Q: A tryptophan stands out among the charged and oily residues of this site on an ABM domain-containing protein from Mycobacteriaceae.

The target is: MSAPEGDVVAVTMFCLKPGVDPAEFERFSTELDQPTCLAVDVVLSFDAYRVTSAPDGSPADVLEVMHVADWAAWEQLRDNDPAFAPVMDGFTRLVDLSTVRTWFTHTIIADTHH

The starting 91-residue minibinder is: SFKGLSPEERREAIKEAQKEIEEILKEVQELLKGYFSQDEIDKFASMVRQVMENPYKLERTKRALNKVKKAVQEGAPKEKVEKLMNRLFFR

Predicted complex (target, then binder):
């Protein structure tokens, strides 16, 4: 019942609100969201992708992949640090929050030794 | 935490957590009637239930709903309540 322990790769997908210019989201992502998140030590990588071609029924406009060393620490920091208020405000303004889905994964690595 | 539980025990712990959160959600829905239309409240509840399908989000969801509840009970402005509600749906 607790947050994932240890490092995780979180895969998030969502749609933008109707009428939002995708270029506006891309500016938010590159100029504010990614730099702010990547300044935090537990965020090891953060990549965002615009879906440009998908099979029928694609559920998303954007796919994000975040590798985080300690998810619980990340959640506490982003929820409590005022530096993230503009990130949360921008996300809320641009994203259809009803479409946000996140998968928490661990990396599958070929094990050569034990 | 689900650490150290058998698969069956983990599944039962998740169901109990989801049941607890559902009870809190129903209470919050009643409190929100002073701020939002029934359609808006129904949409919020549907979105919370979707987030609850992810076991890793349960504890944070519970804390966030309790913050919304407390804010409404203390008479917070609608904008503050709305920001607290939106936090549930971040990545």
């Amino acid at each position: 019942m607790s947050a994932p322990e240890g490092d995780v790769v979180a895969v998030t997908m969502f749609c933008l609100k109707p009428g939002v210019d995708p270029a506006e989201f891309e500016r938010f992502s590159t100029e504010l969201d990614q730099p702010t998140c990547l300044a935090v030590d537990v965020v090891l990588s953060f990549d965002a992708y615009r879906v440009t071609s998908a099979p029928d029924g694609s559920p998303a406009d954007v796919l994000e992949v975040m590798h985080v060393a300690d998810w619980a620490a990340w959640e506490q920091l982003r929820d409590n640090d005022p530096a993230f208020a503009p990130v949360m405000d921008g996300f809320t303004r641009l994203v259809d929050l009803s479409t946000v889905r996140t998968w928490f994964t661990h990396t599958i690595i070929a094990d050569t030794h034990h | 935490s689900f650490k150290g539980l058998s698969p069956e025990e983990r599944r039962e712990a998740i169901k109990e957590a989801q049941k607890e959160i559902e009870e809190i959600l129903k209470e919050v829905q009643e409190l929100l009637k002073g701020y939002f239309s029934q359609d808006e409240i129904d949409k919020f509840a549907s979105m919370v239930r979707q987030v609850m399908e992810n076991p890793y989000k349960l504890e944070r969801t519970k804390r966030a709903l309790n913050k919304v509840k407390k804010a409404v009970q203390e008479g917070a402005p609608k904008e503050k309540v709305e920001k607290l509600m939106n936090r549930l749906f971040f990545r």

What evidence is there about binding?

A: Every structure and outcome here is a prediction, with no measured affinity behind it. Each trial makes replacements in the parent, the best binder so far, and only improvements carry forward.

Q: What does R87V do in the binder's helix 4?

A: Predicted affinity holds steady. Arginine hydrogen-bonds to the backbone of target D79 and rests against M88. Valine only grazes both, so that bond seems dispensable.

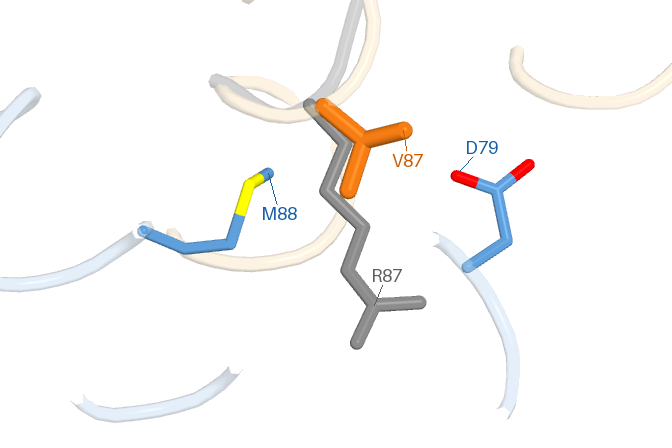
R87V beside target D79 and M88, with the old side chain gray, the new one orange and target residues blue. Dashes in these pictures mark polar contacts in a single prediction; the text follows the consensus of the predictions, so the two can differ.

Q: And Q50L in helix 2, with F90L in the tail?

A: The pair underperforms in silico. L50 still meets target R101 but cannot hydrogen-bond to it, while L90 offers target M88 and F91 a smaller, nonaromatic surface. Either loss could matter.

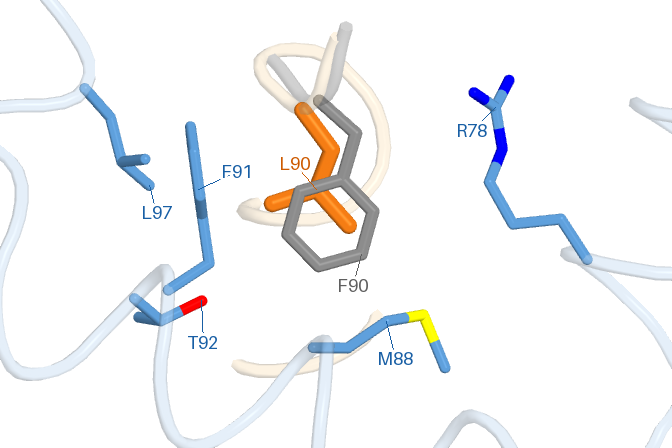
F90L near target M88 and F91.

Q: What about R60W in helix 3, with R91I at the C-terminus?

A: Predicted affinity decreases sharply. In the parent, R60 forms a salt bridge with target D79, and R91 with target D33 and E64. Removing both charges plausibly hurts, but the variant cannot be placed reliably, so its contacts are unknown.

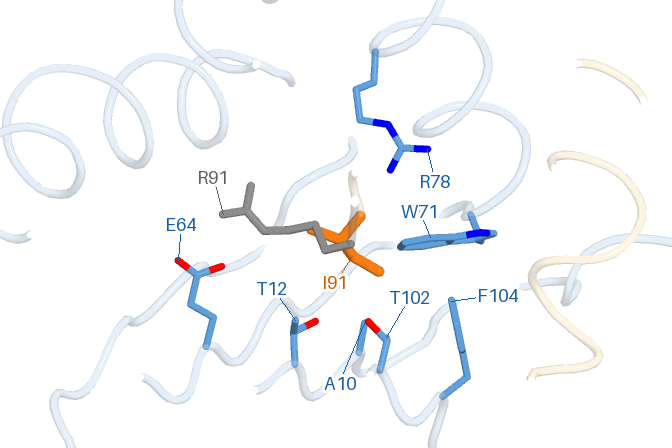
R91I with target T12, E64 and R78.

Q: How do Q50E and K57Y fare?

A: They make a poorer predicted binder. E50 turns a hydrogen bond with target R101 into a salt bridge. Y57, in helix 3, removes a positive charge near target R78 and hydrogen-bonds to T102. However, binder R60 loses its bridge to target D79, perhaps outweighing those gains.

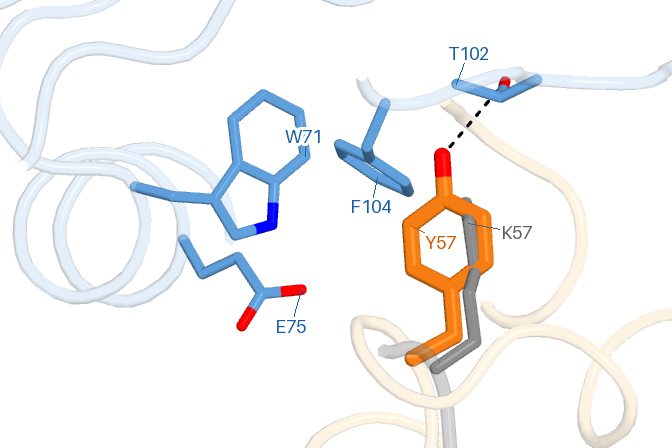
K57Y beside target T102 and F104.

Q: What about R63Q in helix 3, with R91Y?

A: Predicted affinity decreases. Position 63 only brushes target Q76 either way. Y91 lies against target T12, F46 and M66 and makes a backbone hydrogen bond to R78, which may not repay the lost bridges to D33 and E64.

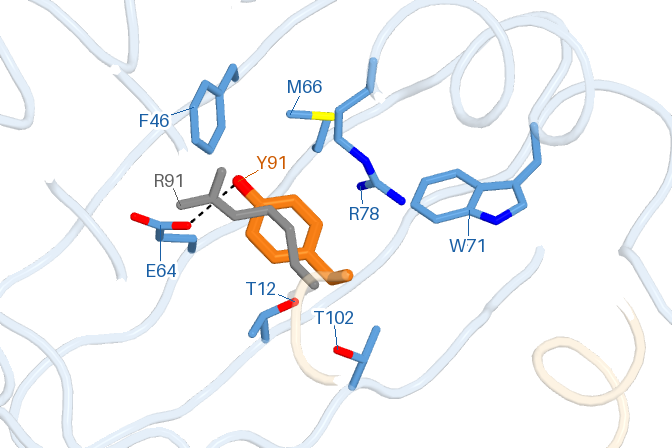
R91Y among target T12, F46 and M66.

Q: And Y56H in helix 3, with F89I in helix 4?

A: This is a far poorer predicted binder. Position 56 still touches target P4 and F104, and position 89 target L97, so the contacts do not explain the drop.

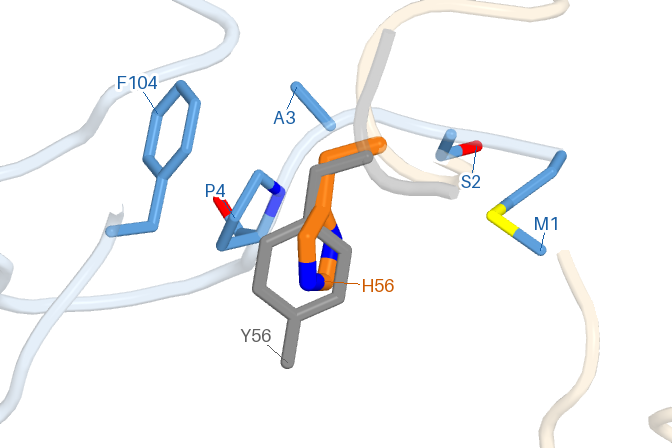
Y56H near target P4 and F104.

Q: What follows from K43R in helix 2, with R60L?

A: The variant underperforms badly in silico. R43 goes beyond lysine's faint contact, hydrogen-bonding to target S98 and pairing with D96. But L60 gives up the bridge to target D79 and scarcely reaches E75. Leucine may suit this acidic patch poorly, though neither replacement is isolated.

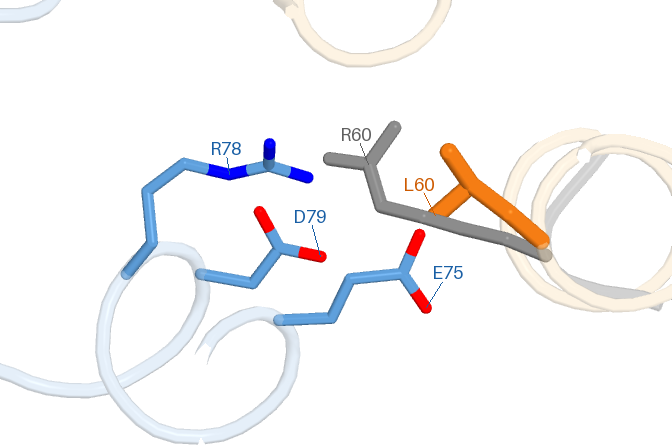
R60L with target E75, R78 and D79.

Q: How about R87M and L88I?

A: Predicted affinity increases, and both enter the parent. M87 trades the hydrogen bond to target D79 for packing against it, and keeps contact with M88. Methionine may fill space that valine cannot reach. Binder position 88 has no lasting target contact before or after, but could contribute indirectly.

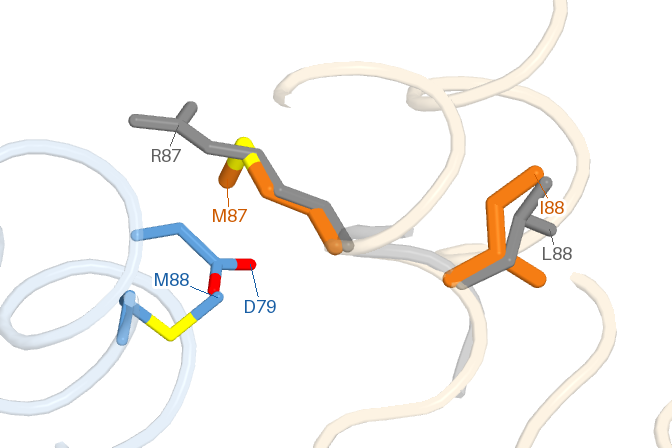
R87M and L88I with target D79 and M88.

Q: What does K57S do alone?

A: It underperforms in silico. Lysine lies along target F104, which the short serine hardly reaches, suggesting that length matters. Elsewhere, binder R63 gains a bridge to target E75, while binder K83 loses one to target D89.

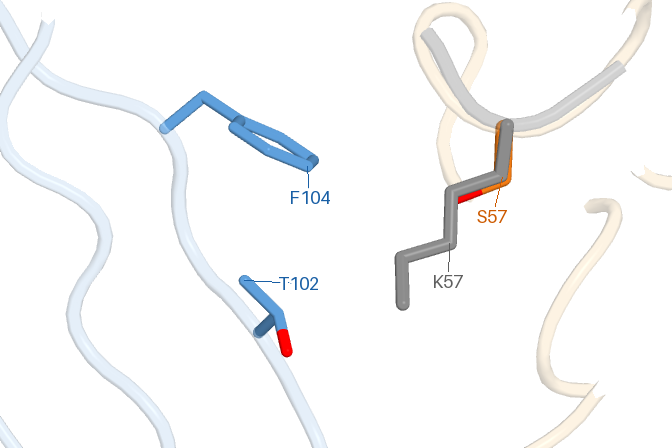
K57S near target T102 and F104.

Q: And S1N, at the N-terminus?

A: Predicted affinity is about unchanged. Serine's contact with target M1 gives way to glancing contacts with S2 and E5, so this loop position appears to contribute little.

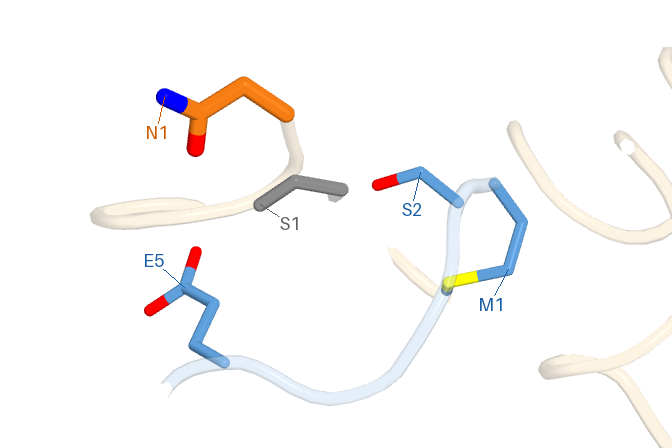
S1N beside target M1, S2 and E5.

Q: What if K43R accompanies R91L?

A: Predicted affinity decreases steeply. No dependable bound arrangement emerges. Leucine cannot reproduce arginine's bridges to target D33 and E64, a plausible cause. Yet K43R, at a position that only skims target S98 in the parent, also features in another large drop and may share the blame.

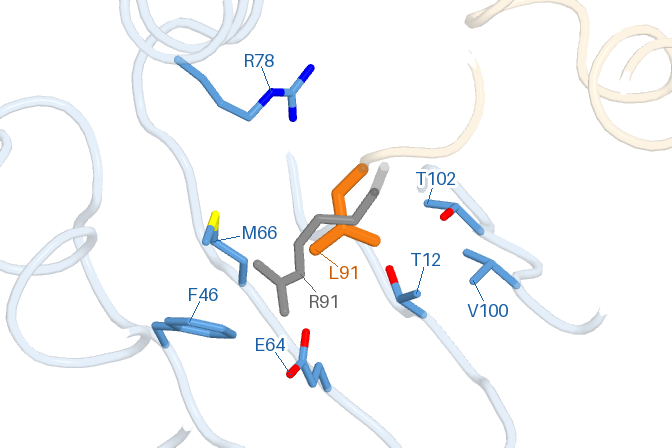
R91L with target T12, E64 and R78.

Q: And S1N with R63P?

A: The result is a poorer predicted binder. Position 1 leaves target M1, and position 63 loses faint contacts with target E75, Q76 and D79. Since S1N alone is neutral, proline is the likelier cause, perhaps by distorting helix 3.

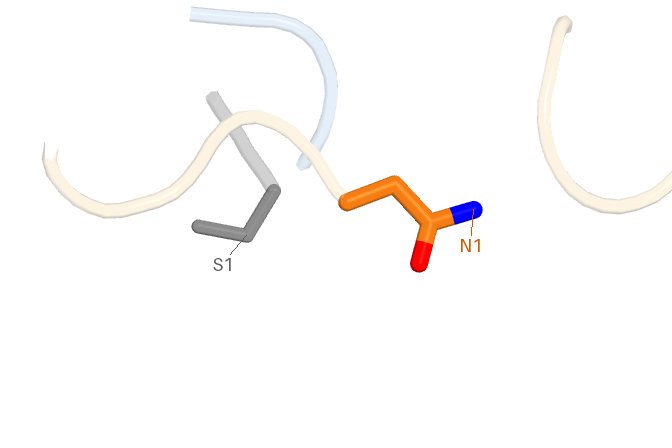
S1N with the old binder laid onto the new pose and no target residue close enough to draw.

Q: What does A64L do in helix 3?

A: It outperforms the parent in silico and is kept. Alanine has no steady target contact, and leucine just reaches target D79. The benefit may come from how the binder settles: its F2 now meets target M1, its K57 hydrogen-bonds to target T102, and its R63 pairs with target D79.

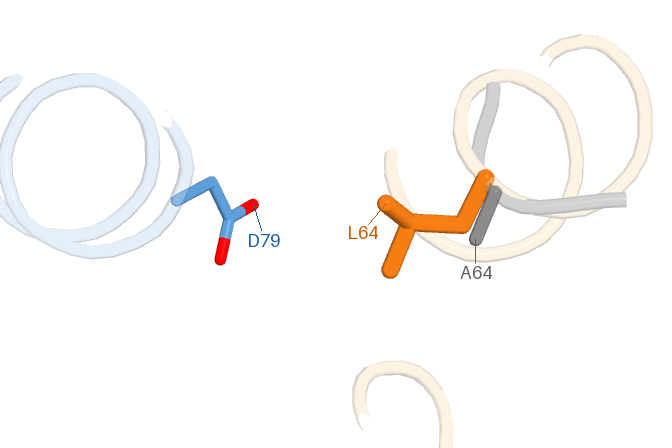
A64L near target D79.

Q: How does Y56M fare?

A: It gives a better predicted binder and joins the parent. Methionine keeps tyrosine's contacts with target A3 and F104 but exchanges P4 for the tryptophan, W71. A flexible, nonpolar chain may fit these aromatic residues better than tyrosine or the more polar histidine.

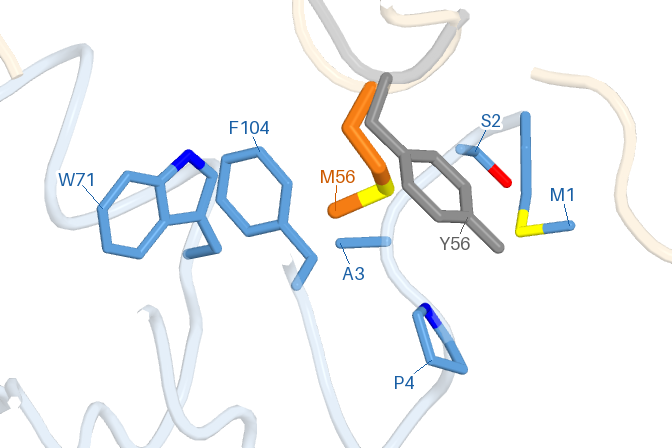
Y56M among target A3, P4, W71 and F104.

Q: What about K57E, with N86K in helix 4?

A: They perform about level with the parent in silico and are not kept. E57 loses the hydrogen bond to target T102 and approaches the like-charged E75, yet retains the packing against F104 that serine largely lacks. K86 touches target T92 and L97 as asparagine does, and binder K83 gains contact with target M88. Opposing effects could be cancelling.

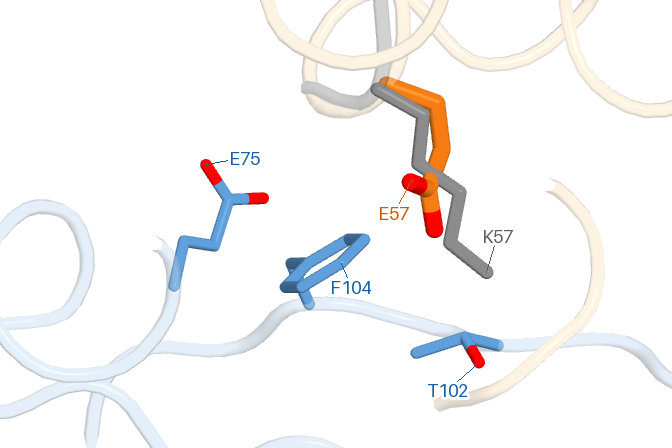
K57E with target E75, T102 and F104.

Q: And M47L in helix 2?

A: Predicted affinity decreases. Methionine spans target L97 and S98, whereas leucine meets only S98. The shorter, branched chain probably forfeits useful hydrophobic contact, despite a new contact between binder R63 and target Q76.

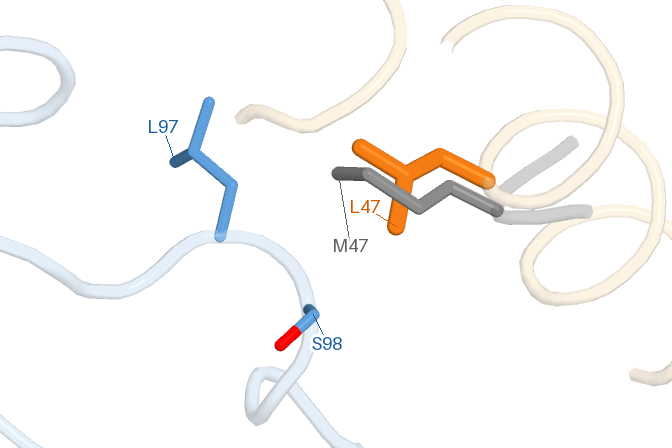
M47L beside target L97 and S98.

Q: What comes of I14Y in helix 1, with R91W?

A: The combination underperforms in silico. Position 14 loses a marginal contact with target M1. W91 nestles against target T12, R78, V87 and F91, keeps the backbone bond to R78 and hydrogen-bonds to E64, but both salt bridges vanish. Added packing seems not to replace charge, although I14Y may contribute.

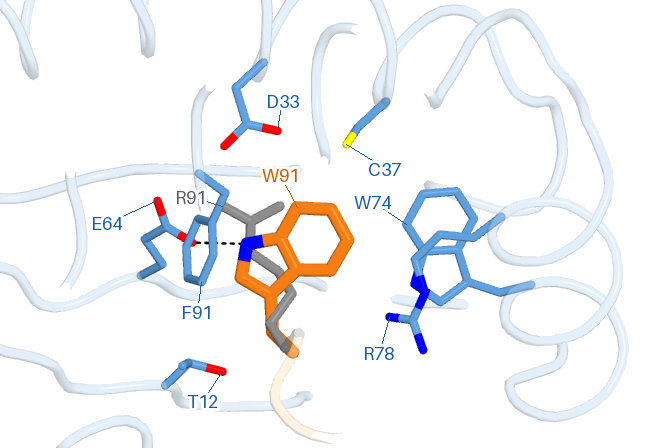
R91W among target T12, D33, E64, R78 and F91.

Q: Which design ranks highest overall?

A: The one carrying Y56M, A64L, R87M and L88I, a far better predicted binder than the start, with a confidently modelled interface.

Its sequence is: SFKGLSPEERREAIKEAQKEIEEILKEVQELLKGYFSQDEIDKFASMVRQVMENPMKLERTKRLLNKVKKAVQEGAPKEKVEKLMNMIFFR

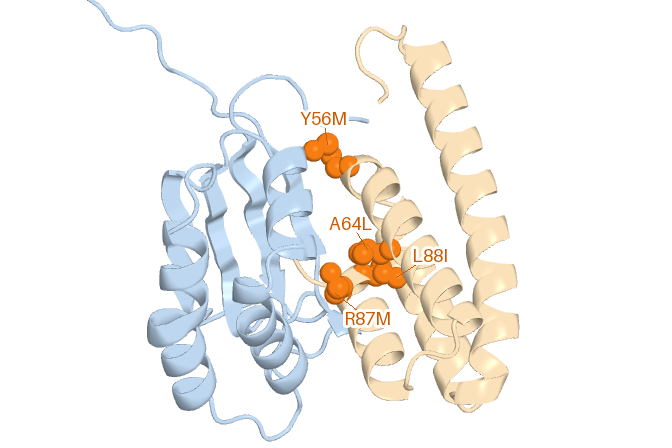
The final complex, with the target pale blue, the binder pale orange and side chains that differ from the start as orange spheres.

Q: What does this target want from a binder?

A: The predictions favor positive side chains facing the target's acids: binder R91 at D33 and E64, R60 and R63 at D79, and K83 at D89. Every trial replacing R60 or R91 lowers predicted affinity, though each includes a second replacement.

They also favor long, flexible, nonpolar chains: binder M47 against target L97, M56 against target W71 and F104, and M87, accompanied by I88, against target M88. Leucine is preferred over alanine at binder position 64. Around these, the best design retains binder F89 and F90 on hydrophobic surface, Q50 hydrogen-bonded to target R101, and K57 reaching target F104.

They disfavor shortening binder positions 47 or 57, and probably also putting proline in helix 3 or trading salt bridges for hydrophobic bulk.